# Designing a minibinder against a Streptomyces mobile element transfer protein

The target was the mobile element transfer protein from Streptomyces, possibly a single domain of it.

Target sequence: MSTNTPWPEGVIARYPTRGGATVDVTPRPKYRVPDAHTGECRGCGKLAYSERSLDTWALRHADTCRTTPRPDRA

Starting binder sequence: GNNDEGEINVGSLQRMARKFHRNAIRILRGSGAKPALAAVYEARDDFALLEFLANGFIARTRSARDRRLLRRILRRHRRLFRLVLRKAQ

Co-folded model of the target and the binder:
Amino acid sequence: MSTNTPWPEGVIARYPTRGGATVDVTPRPKYRVPDAHTGECRGCGKLAYSERSLDTWALRHADTCRTTPRPDRA
Amino acid sequence: GNNDEGEINVGSLQRMARKFHRNAIRILRGSGAKPALAAVYEARDDFALLEFLANGFIARTRSARDRRLLRRILRRHRRLFRLVLRKAQ
Repeated sequence: MSTNTPWPEGVIARYPTRGGATVDVTPRPKYRVPDAHTGECRGCGKLAYSERSLDTWALRHADTCRTTPRPDRA
Repeated sequence: GNNDEGEINVGSLQRMARKFHRNAIRILRGSGAKPALAAVYEARDDFALLEFLANGFIARTRSARDRRLLRRILRRHRRLFRLVLRKAQ
């Protein structure tokens, strides 16, 4: 389970997944597309892109993704 | 269903790359004129987005075939962007 503080740089929304990870949403404004966003699941690694909103995708993915985060080991 | 709106996969990356490549080629084909600064900024932002998403997918996919395909797409993409920058000078 990710904490809410601190957030990764650029992330404006985090959606907790069933598997204890998050779906992170980051604004990626580009020329003439100011509302572009990318999404990344920190569990399974799925990526998304939208020129509007990723809220629907992020919520749906978070509700179904059971992949746990994989921490680094020494 | 199988389609999540917005989800990145090989097909969506190929479609994005085709769109960005077409735009870059249009800039390069413009006879006798430097491209507008706005078009160069658009191409720059498009190339950065595709690099981010495709490299992210490459790092996470288990498909060697998809990695090779996407790496080939990225090589062409970088070549086109260098040509756009050269024309803008």

Every structure and binding outcome here was computed, and none was observed in an experiment.

## Around the target's K30, Y31 and K46

We began with A38->S, in the binder's second helix, where the alanine rested against the target's Y31. Predicted binding after this substitution was better than that of the parent sequence. Serine kept the Y31 contact, while the binder's R60 gained one with the target's L47 and the binder's E42 drew away from Y31. The helix may have settled a little differently, though the contacts gave no clear reason for the gain. S38 became part of the parent sequence.

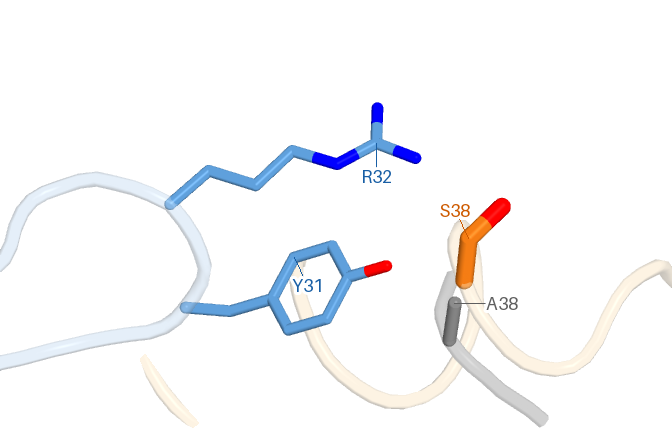
A38->S beside the target's Y31 and R32, with the old side chain in gray, the new one in orange and the target's residues in blue. Each close-up shows one of several predicted models, with close polar atoms joined by dashes; only those that persist from model to model count as bonds in the text.

Consider next E7->K, in the loop near the binder's N-terminus, where glutamate lay along the target's K46 and formed a salt bridge with it. This substitution made modelled binding much worse. The lysine only grazed the target's L47, and the binder's R60 lost its salt bridge to the target's E40. Placing a positive charge beside K46 probably turned attraction into repulsion. We kept E7.

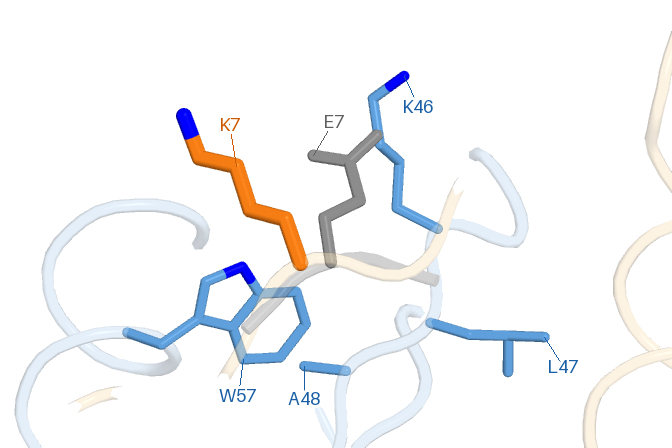
E7->K with the target's K46, L47, A48 and W57.

Another change was made to the binder, D46->S, at a helix 2 aspartate that paired with the target's K30. The predicted outcome for binding was a decline. Serine hardly reached K30, and the binder's L49 and R60 lost their respective contacts with the target's K30 and L47. A short, neutral side chain presumably could not hold the lysine in place as the carboxylate had. D46 stayed.

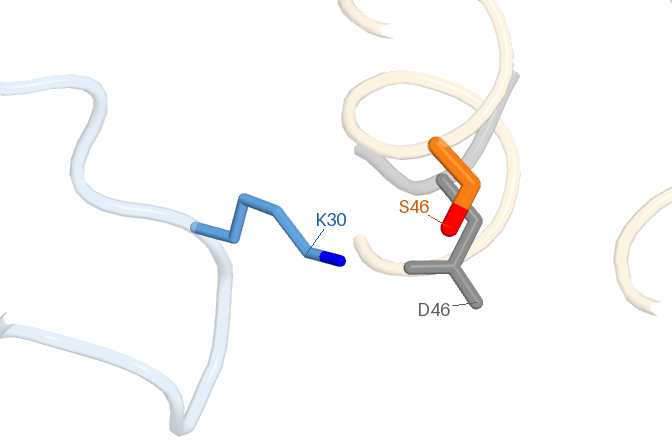
D46->S with the target's K30.

The binder was then altered by G32->K, at a loop glycine with no lasting contact with the target. Its computed grip remained about as it was. The lysine found no partner either, so the extra charge probably sat too far away to matter. The parent sequence was unchanged.

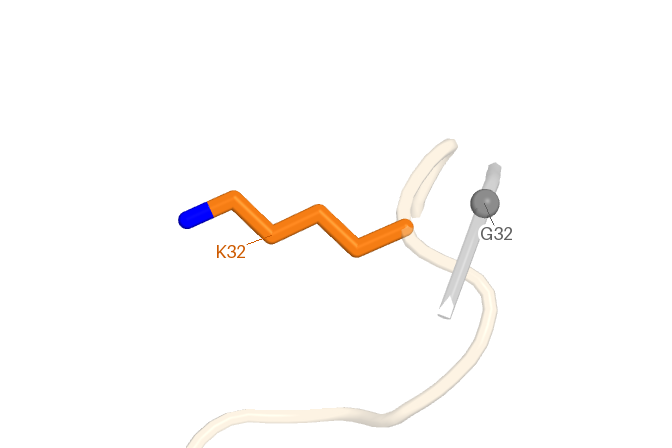
G32->K, with no target residue near enough to be drawn.

The next candidate combined E5->K, E7->A and F52->L. The binder's E5 had no regular partner, E7 paired with the target's K46, and F52, in helix 2, leaned on the target's R28 and T38. Predicted affinity, with the parent sequence as reference, was maintained. K5 brushed the target's W57, A7 brushed L47, A48 and W57, and L52 kept R28 but not T38.

Notice that the K46 salt bridge was gone at no net cost. That suggested the earlier trouble with E7->K owed more to the added positive charge, although compensation by the other substitutions was possible. None was carried forward.

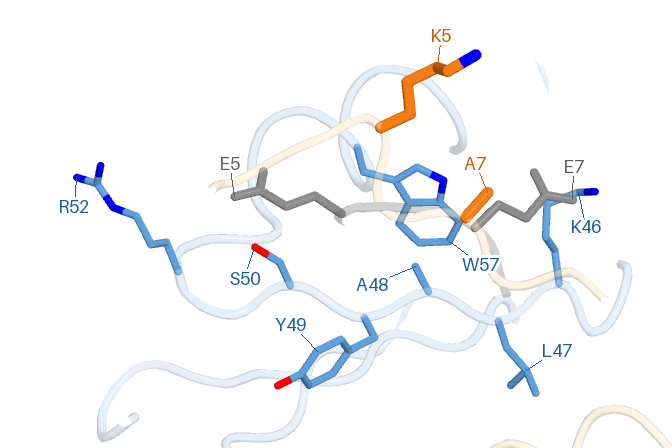
E7->A and E5->K near the target's K46, L47, A48, Y49 and W57.

## Helix 2 and the target's strands

We came to L53->N, at a helix 2 leucine that sat against the target's T38 and Y49. Predicted binding was far worse than that of the parent sequence. The complex could no longer be modelled reliably, so there were no new contacts to read. Leucine probably supplied a hydrophobic anchor on the target's strands, where a polar amide would be costly to bury. L53 was retained.

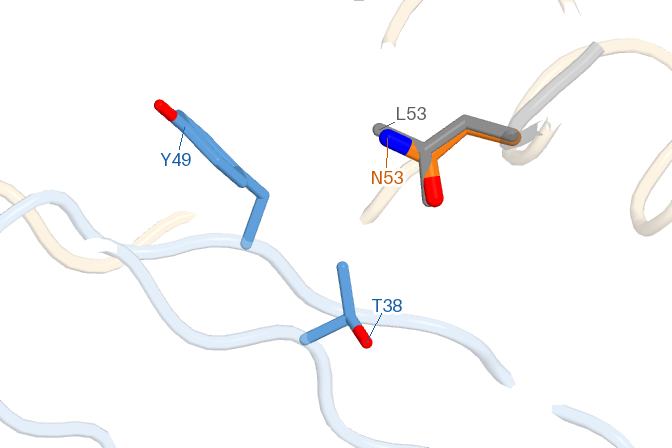
L53->N with the target's T38 and Y49.

One helical turn away, consider L49->V, where the binder's leucine touched the target's K30 and Y49. This substitution improved computed binding. Valine touched the same residues, so the contacts alone did not explain the result. Perhaps a more compact side chain, still fully hydrophobic, fitted better between the lysine's carbon chain and the tyrosine ring. V49 joined S38 in the parent sequence.

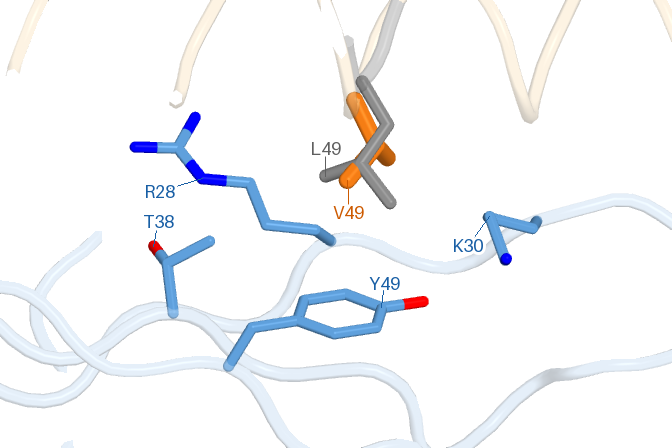
L49->V among the target's R28, K30, T38 and Y49.

The following change, E42->Y, replaced a helix 2 glutamate that by now only skimmed the target's Y31. The modelled outcome was a decline in binding. Tyrosine did settle against Y31, so the added contact did not account for the result. Removing a negative charge near the target's basic loop may have cost more than the ring contributed. We kept E42.

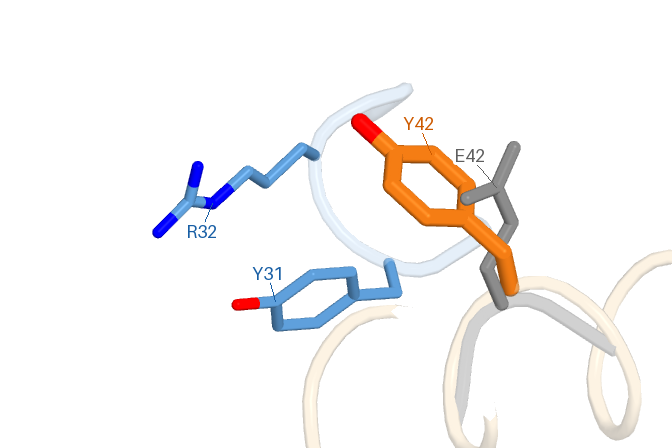
E42->Y beside the target's Y31 and R32.

Farther along helix 2, the binder was altered by R60->K. The arginine formed a salt bridge with the target's E40 and lay against G45 and L47, but also came close to the target's positively charged R42. The predicted grip stayed about the same. Lysine retained only the G45 contact. Losing the favorable interactions may have been offset by relief from the repulsion with R42. The substitution was not adopted at this point.

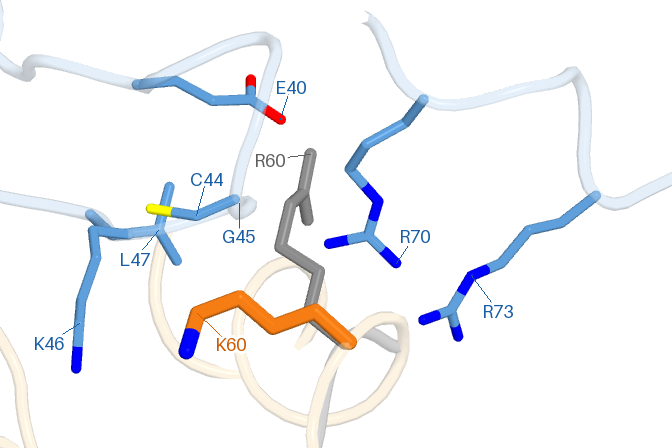
R60->K with the target's E40, G45, K46 and L47.

## The N-terminal loop and helix 2

Then came E5->P, at a binder loop position with no consistent partner on the target. Computed affinity held level with that of the parent sequence. Proline made only glancing contact with the target's W57. It restricts the backbone, but this peripheral stretch apparently had little to gain or lose from stiffening. E5 remained.

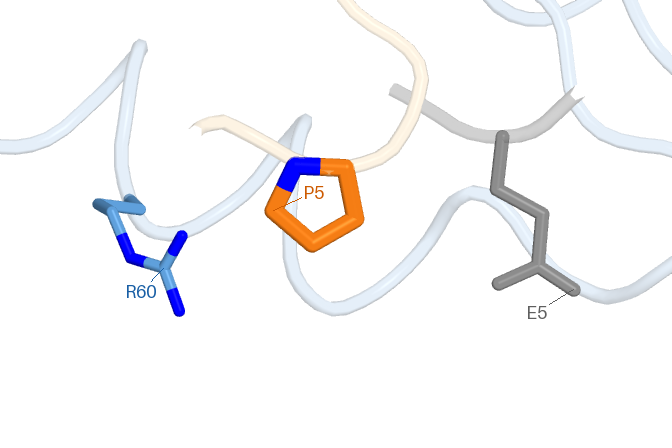
E5->P near the target's R60, with the old binder superimposed on the new pose.

The next candidate carried I8->L, L53->F and R60->G. The binder's I8 made a backbone hydrogen bond with the target's L47 and nestled against L47, A48 and Y49. L53 covered the target's T38 and Y49, and R60 paired with E40 while touching G45 and L47. Predicted binding was far worse than the parent sequence's.

L8 kept the isoleucine's contacts, F53 additionally reached L47 and A48, and G60 lost hold of the target. The binder's E5 gained hydrogen bonds to the target's S50 and E51 backbone, but approached E51's negative charge. A crowding phenylalanine or a helix-weakening glycine could have been responsible, and the effects could not be separated. All were dropped.

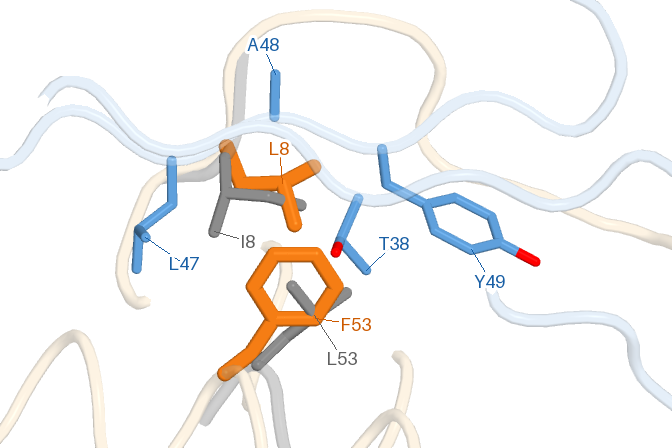
L53->F and I8->L against the target's T38, L47, A48 and Y49.

Now consider D45->I, F52->N and R60->N, all in helix 2. The binder's D45 lay against the target's K30 and hydrogen-bonded to the backbone of Y31, F52 covered R28 and T38, and R60 bridged to E40. Together these substitutions greatly weakened modelled binding. No trustworthy arrangement of the complex emerged. Removing a hydrogen-bonding group, an aromatic ring and a positive charge along one helix probably left too little to position it. The parent sequence stood.

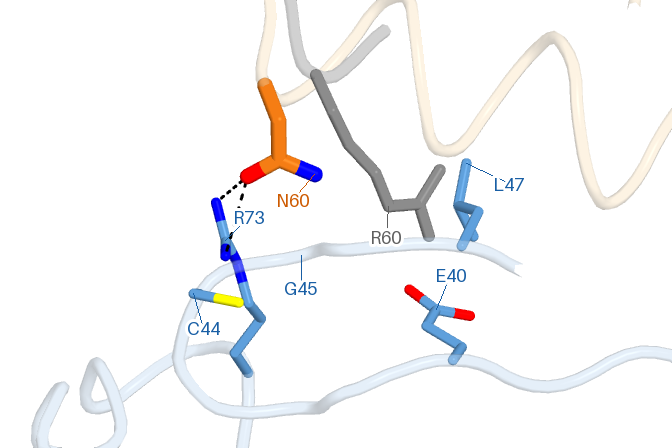
R60->N with the target's E40, G45 and L47.

A further set of changes was made: E7->V, I8->T and E42->D. The binder's E7 paired with the target's K46, I8 spanned L47, A48 and Y49, and E42 lightly touched Y31. The predicted outcome was a steep decline in binding. V7 touched K46 without a salt bridge, and D42 formed one with the target's R32. T8 kept the backbone bond and contact with L47, but lost A48 and Y49. That shrunken hydrophobic contact was a plausible cause, though it was not isolated. We kept none of them.

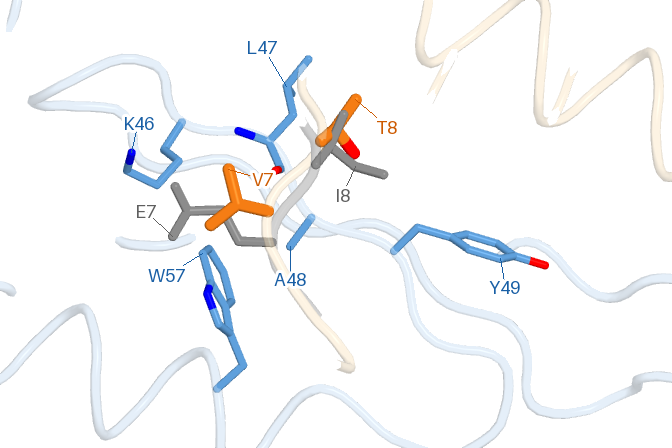
I8->T and E7->V beside the target's K46, L47, A48, Y49 and W57.

## Around the target's Y49 and E51

The binder was next altered by D4->V, at a loop aspartate that did not regularly meet the target. Its expected grip was essentially unchanged. Valine came to rest on the target's Y49, but a contact from the presumably mobile end of the chain seemed to be worth little. D4 stayed.

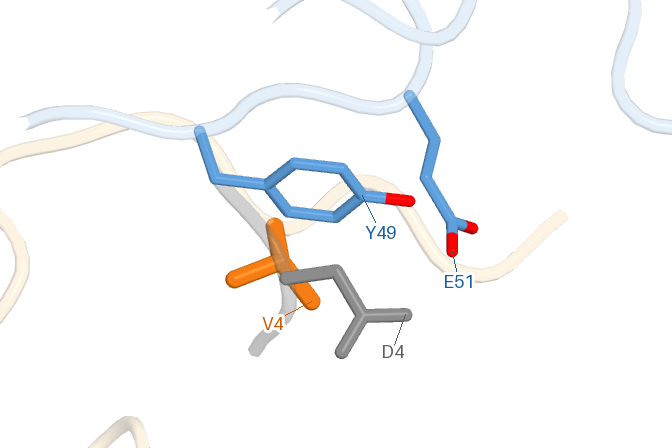
D4->V near the target's Y49 and E51.

Another candidate brought together K19->R, Y41->M and V49->T. The binder's K19, in helix 1, just reached the target's E51, while in helix 2, Y41 lay on Y31 and V49 on K30 and Y49. Predicted affinity decreased relative to the parent sequence.

R19 formed a salt bridge with E51, and M41 kept Y31. T49 lost K30, and the binder's F52 and L53 both slipped off the target's T38. Threonine resembles valine in shape, so its hydroxyl may have disturbed a hydrophobic patch, although the loss of the ring at position 41 could also have mattered. The set was discarded.

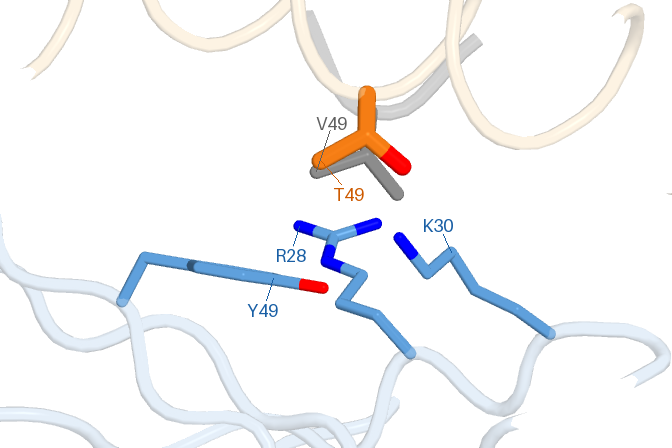
V49->T with the target's R28, K30 and Y49.

## The target's charged side chains and L47

We then had E7->Y, D45->N and D46->N. The binder's E7 paired with the target's K46, D45 engaged K30 and the Y31 backbone, and D46 paired with K30. Computed binding fell far below that of the parent sequence. The binder could not be placed with any certainty. Each substitution removed a negative charge facing a target lysine, which probably cost much of the electrostatic attraction, and tyrosine's bulk may have added to the problem. The parent sequence was retained.

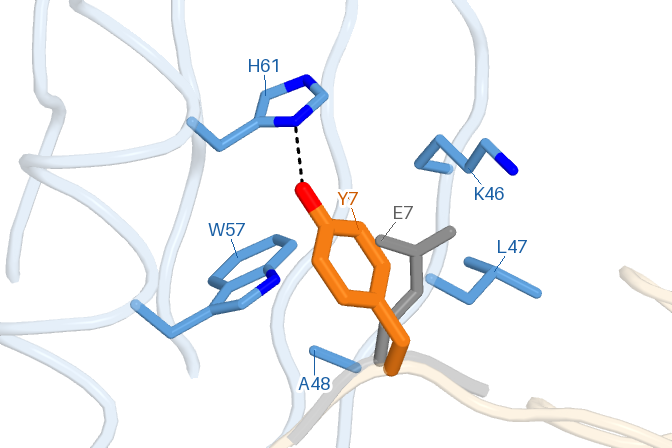
E7->Y among the target's K46, L47, A48, W57 and H61.

Consider the combination E7->T, G56->A and R60->K. The binder's E7 bridged to the target's K46, G56 in helix 2 scarcely touched L47, and R60 paired with E40 while lying near R42. These substitutions improved predicted binding.

T7 stayed against K46 and gained a hydrogen bond to the target's W57. A56 and the binder's F57 both closed onto L47, and K60 paired with E40 without the close approach to R42. Alanine plausibly filled a small gap and steadied the helix. R60->K alone had been neutral, pointing toward the other substitutions or their combination, but no single one could be credited. All three entered the parent sequence.

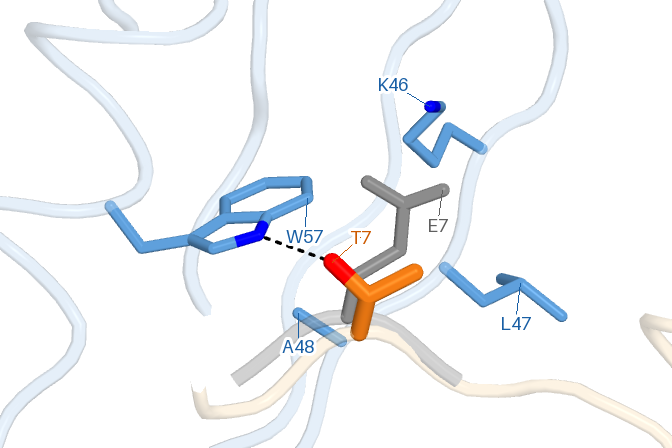
E7->T with the target's K46, L47, A48 and W57.

The change K19->R was then made on its own, at a helix 1 lysine that now sat near the like charge of the target's K30. The modelled outcome was no appreciable change in binding. Arginine gained a salt bridge to the target's E51 but remained close to K30. An exposed ion pair often earns little in water, which may explain the tie. K19 was kept.

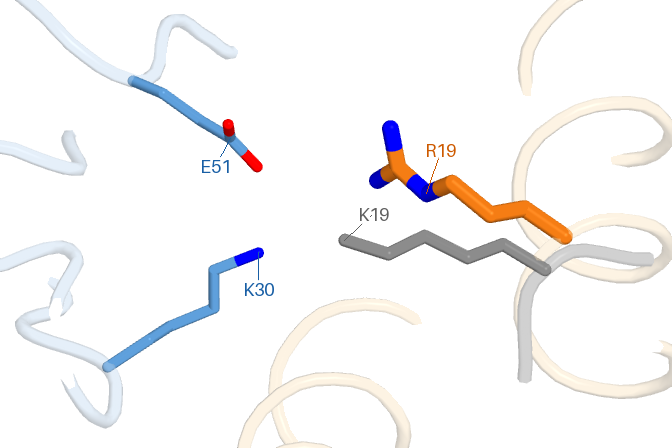
K19->R with the target's K30 and E51.

The binder was also altered by E5->P, L50->F and F52->E. Its E5 grazed the target's W57, L50 had no stable partner, and F52 lay over R28 and T38. The predicted grip was left much as it was.

P5 still grazed W57, F50 stayed clear of the target, and E52 formed a salt bridge with R28. Elsewhere, the binder's N2 hydrogen-bonded to the target's K46, D45 gained side-chain contact with Y31, and V49 reached R28, while L53 lost T38 and F57 lost L47. The gains and losses seemed to cancel, and the set was not adopted.

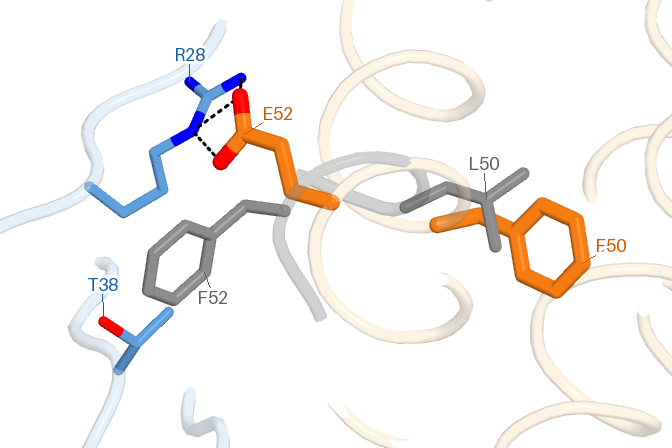
F52->E and L50->F, with the target's R28 and T38.

## What this target wants from a binder

The best design carried E7->T, A38->S, L49->V, G56->A and R60->K. It was predicted to bind far better than the starting design, with a confidently modelled interface.

Final binder sequence: GNNDEGTINVGSLQRMARKFHRNAIRILRGSGAKPALSAVYEARDDFAVLEFLANAFIAKTRSARDRRLLRRILRRHRRLFRLVLRKAQ

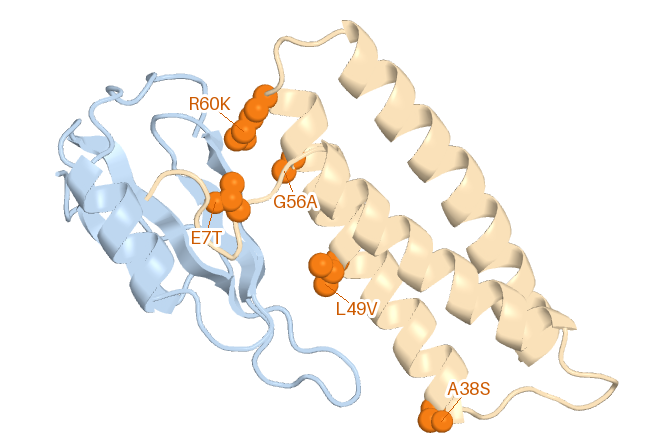
The final complex, with the target in pale blue, the binder in pale orange and the side chains that differ from the start as orange spheres.

The predictions favored hydrophobic cover for the target's strands. The binder's G6 and I8 made backbone hydrogen bonds to the target's Y49 and L47, while I8, M16, V49 and L53 gathered around Y49, and A56 and F57 met L47. Valine was preferred to leucine at binder position 49, and leucine to asparagine at 53.

Around that core, they favored complementary polar groups: the binder's D45 and D46 at the target's K30, a positive residue at binder position 60 facing E40, and serine at 38 beside Y31. Binder position 7 accepted glutamate or, in combinations, alanine or threonine. Position 52 tolerated leucine or glutamate in combinations, and positions 4, 5, 19 and 32 were indifferent to the residues tried.

The models argued against a positive charge facing the target's K46, loss of the acids near K30, and tyrosine at binder position 42. They also disfavored asparagine at 53 and, less certainly, threonine at 8 or 49. An extra contact at the rim did not by itself improve predicted binding, so the priority they suggested was to preserve the hydrophobic core and the charge pairing around it.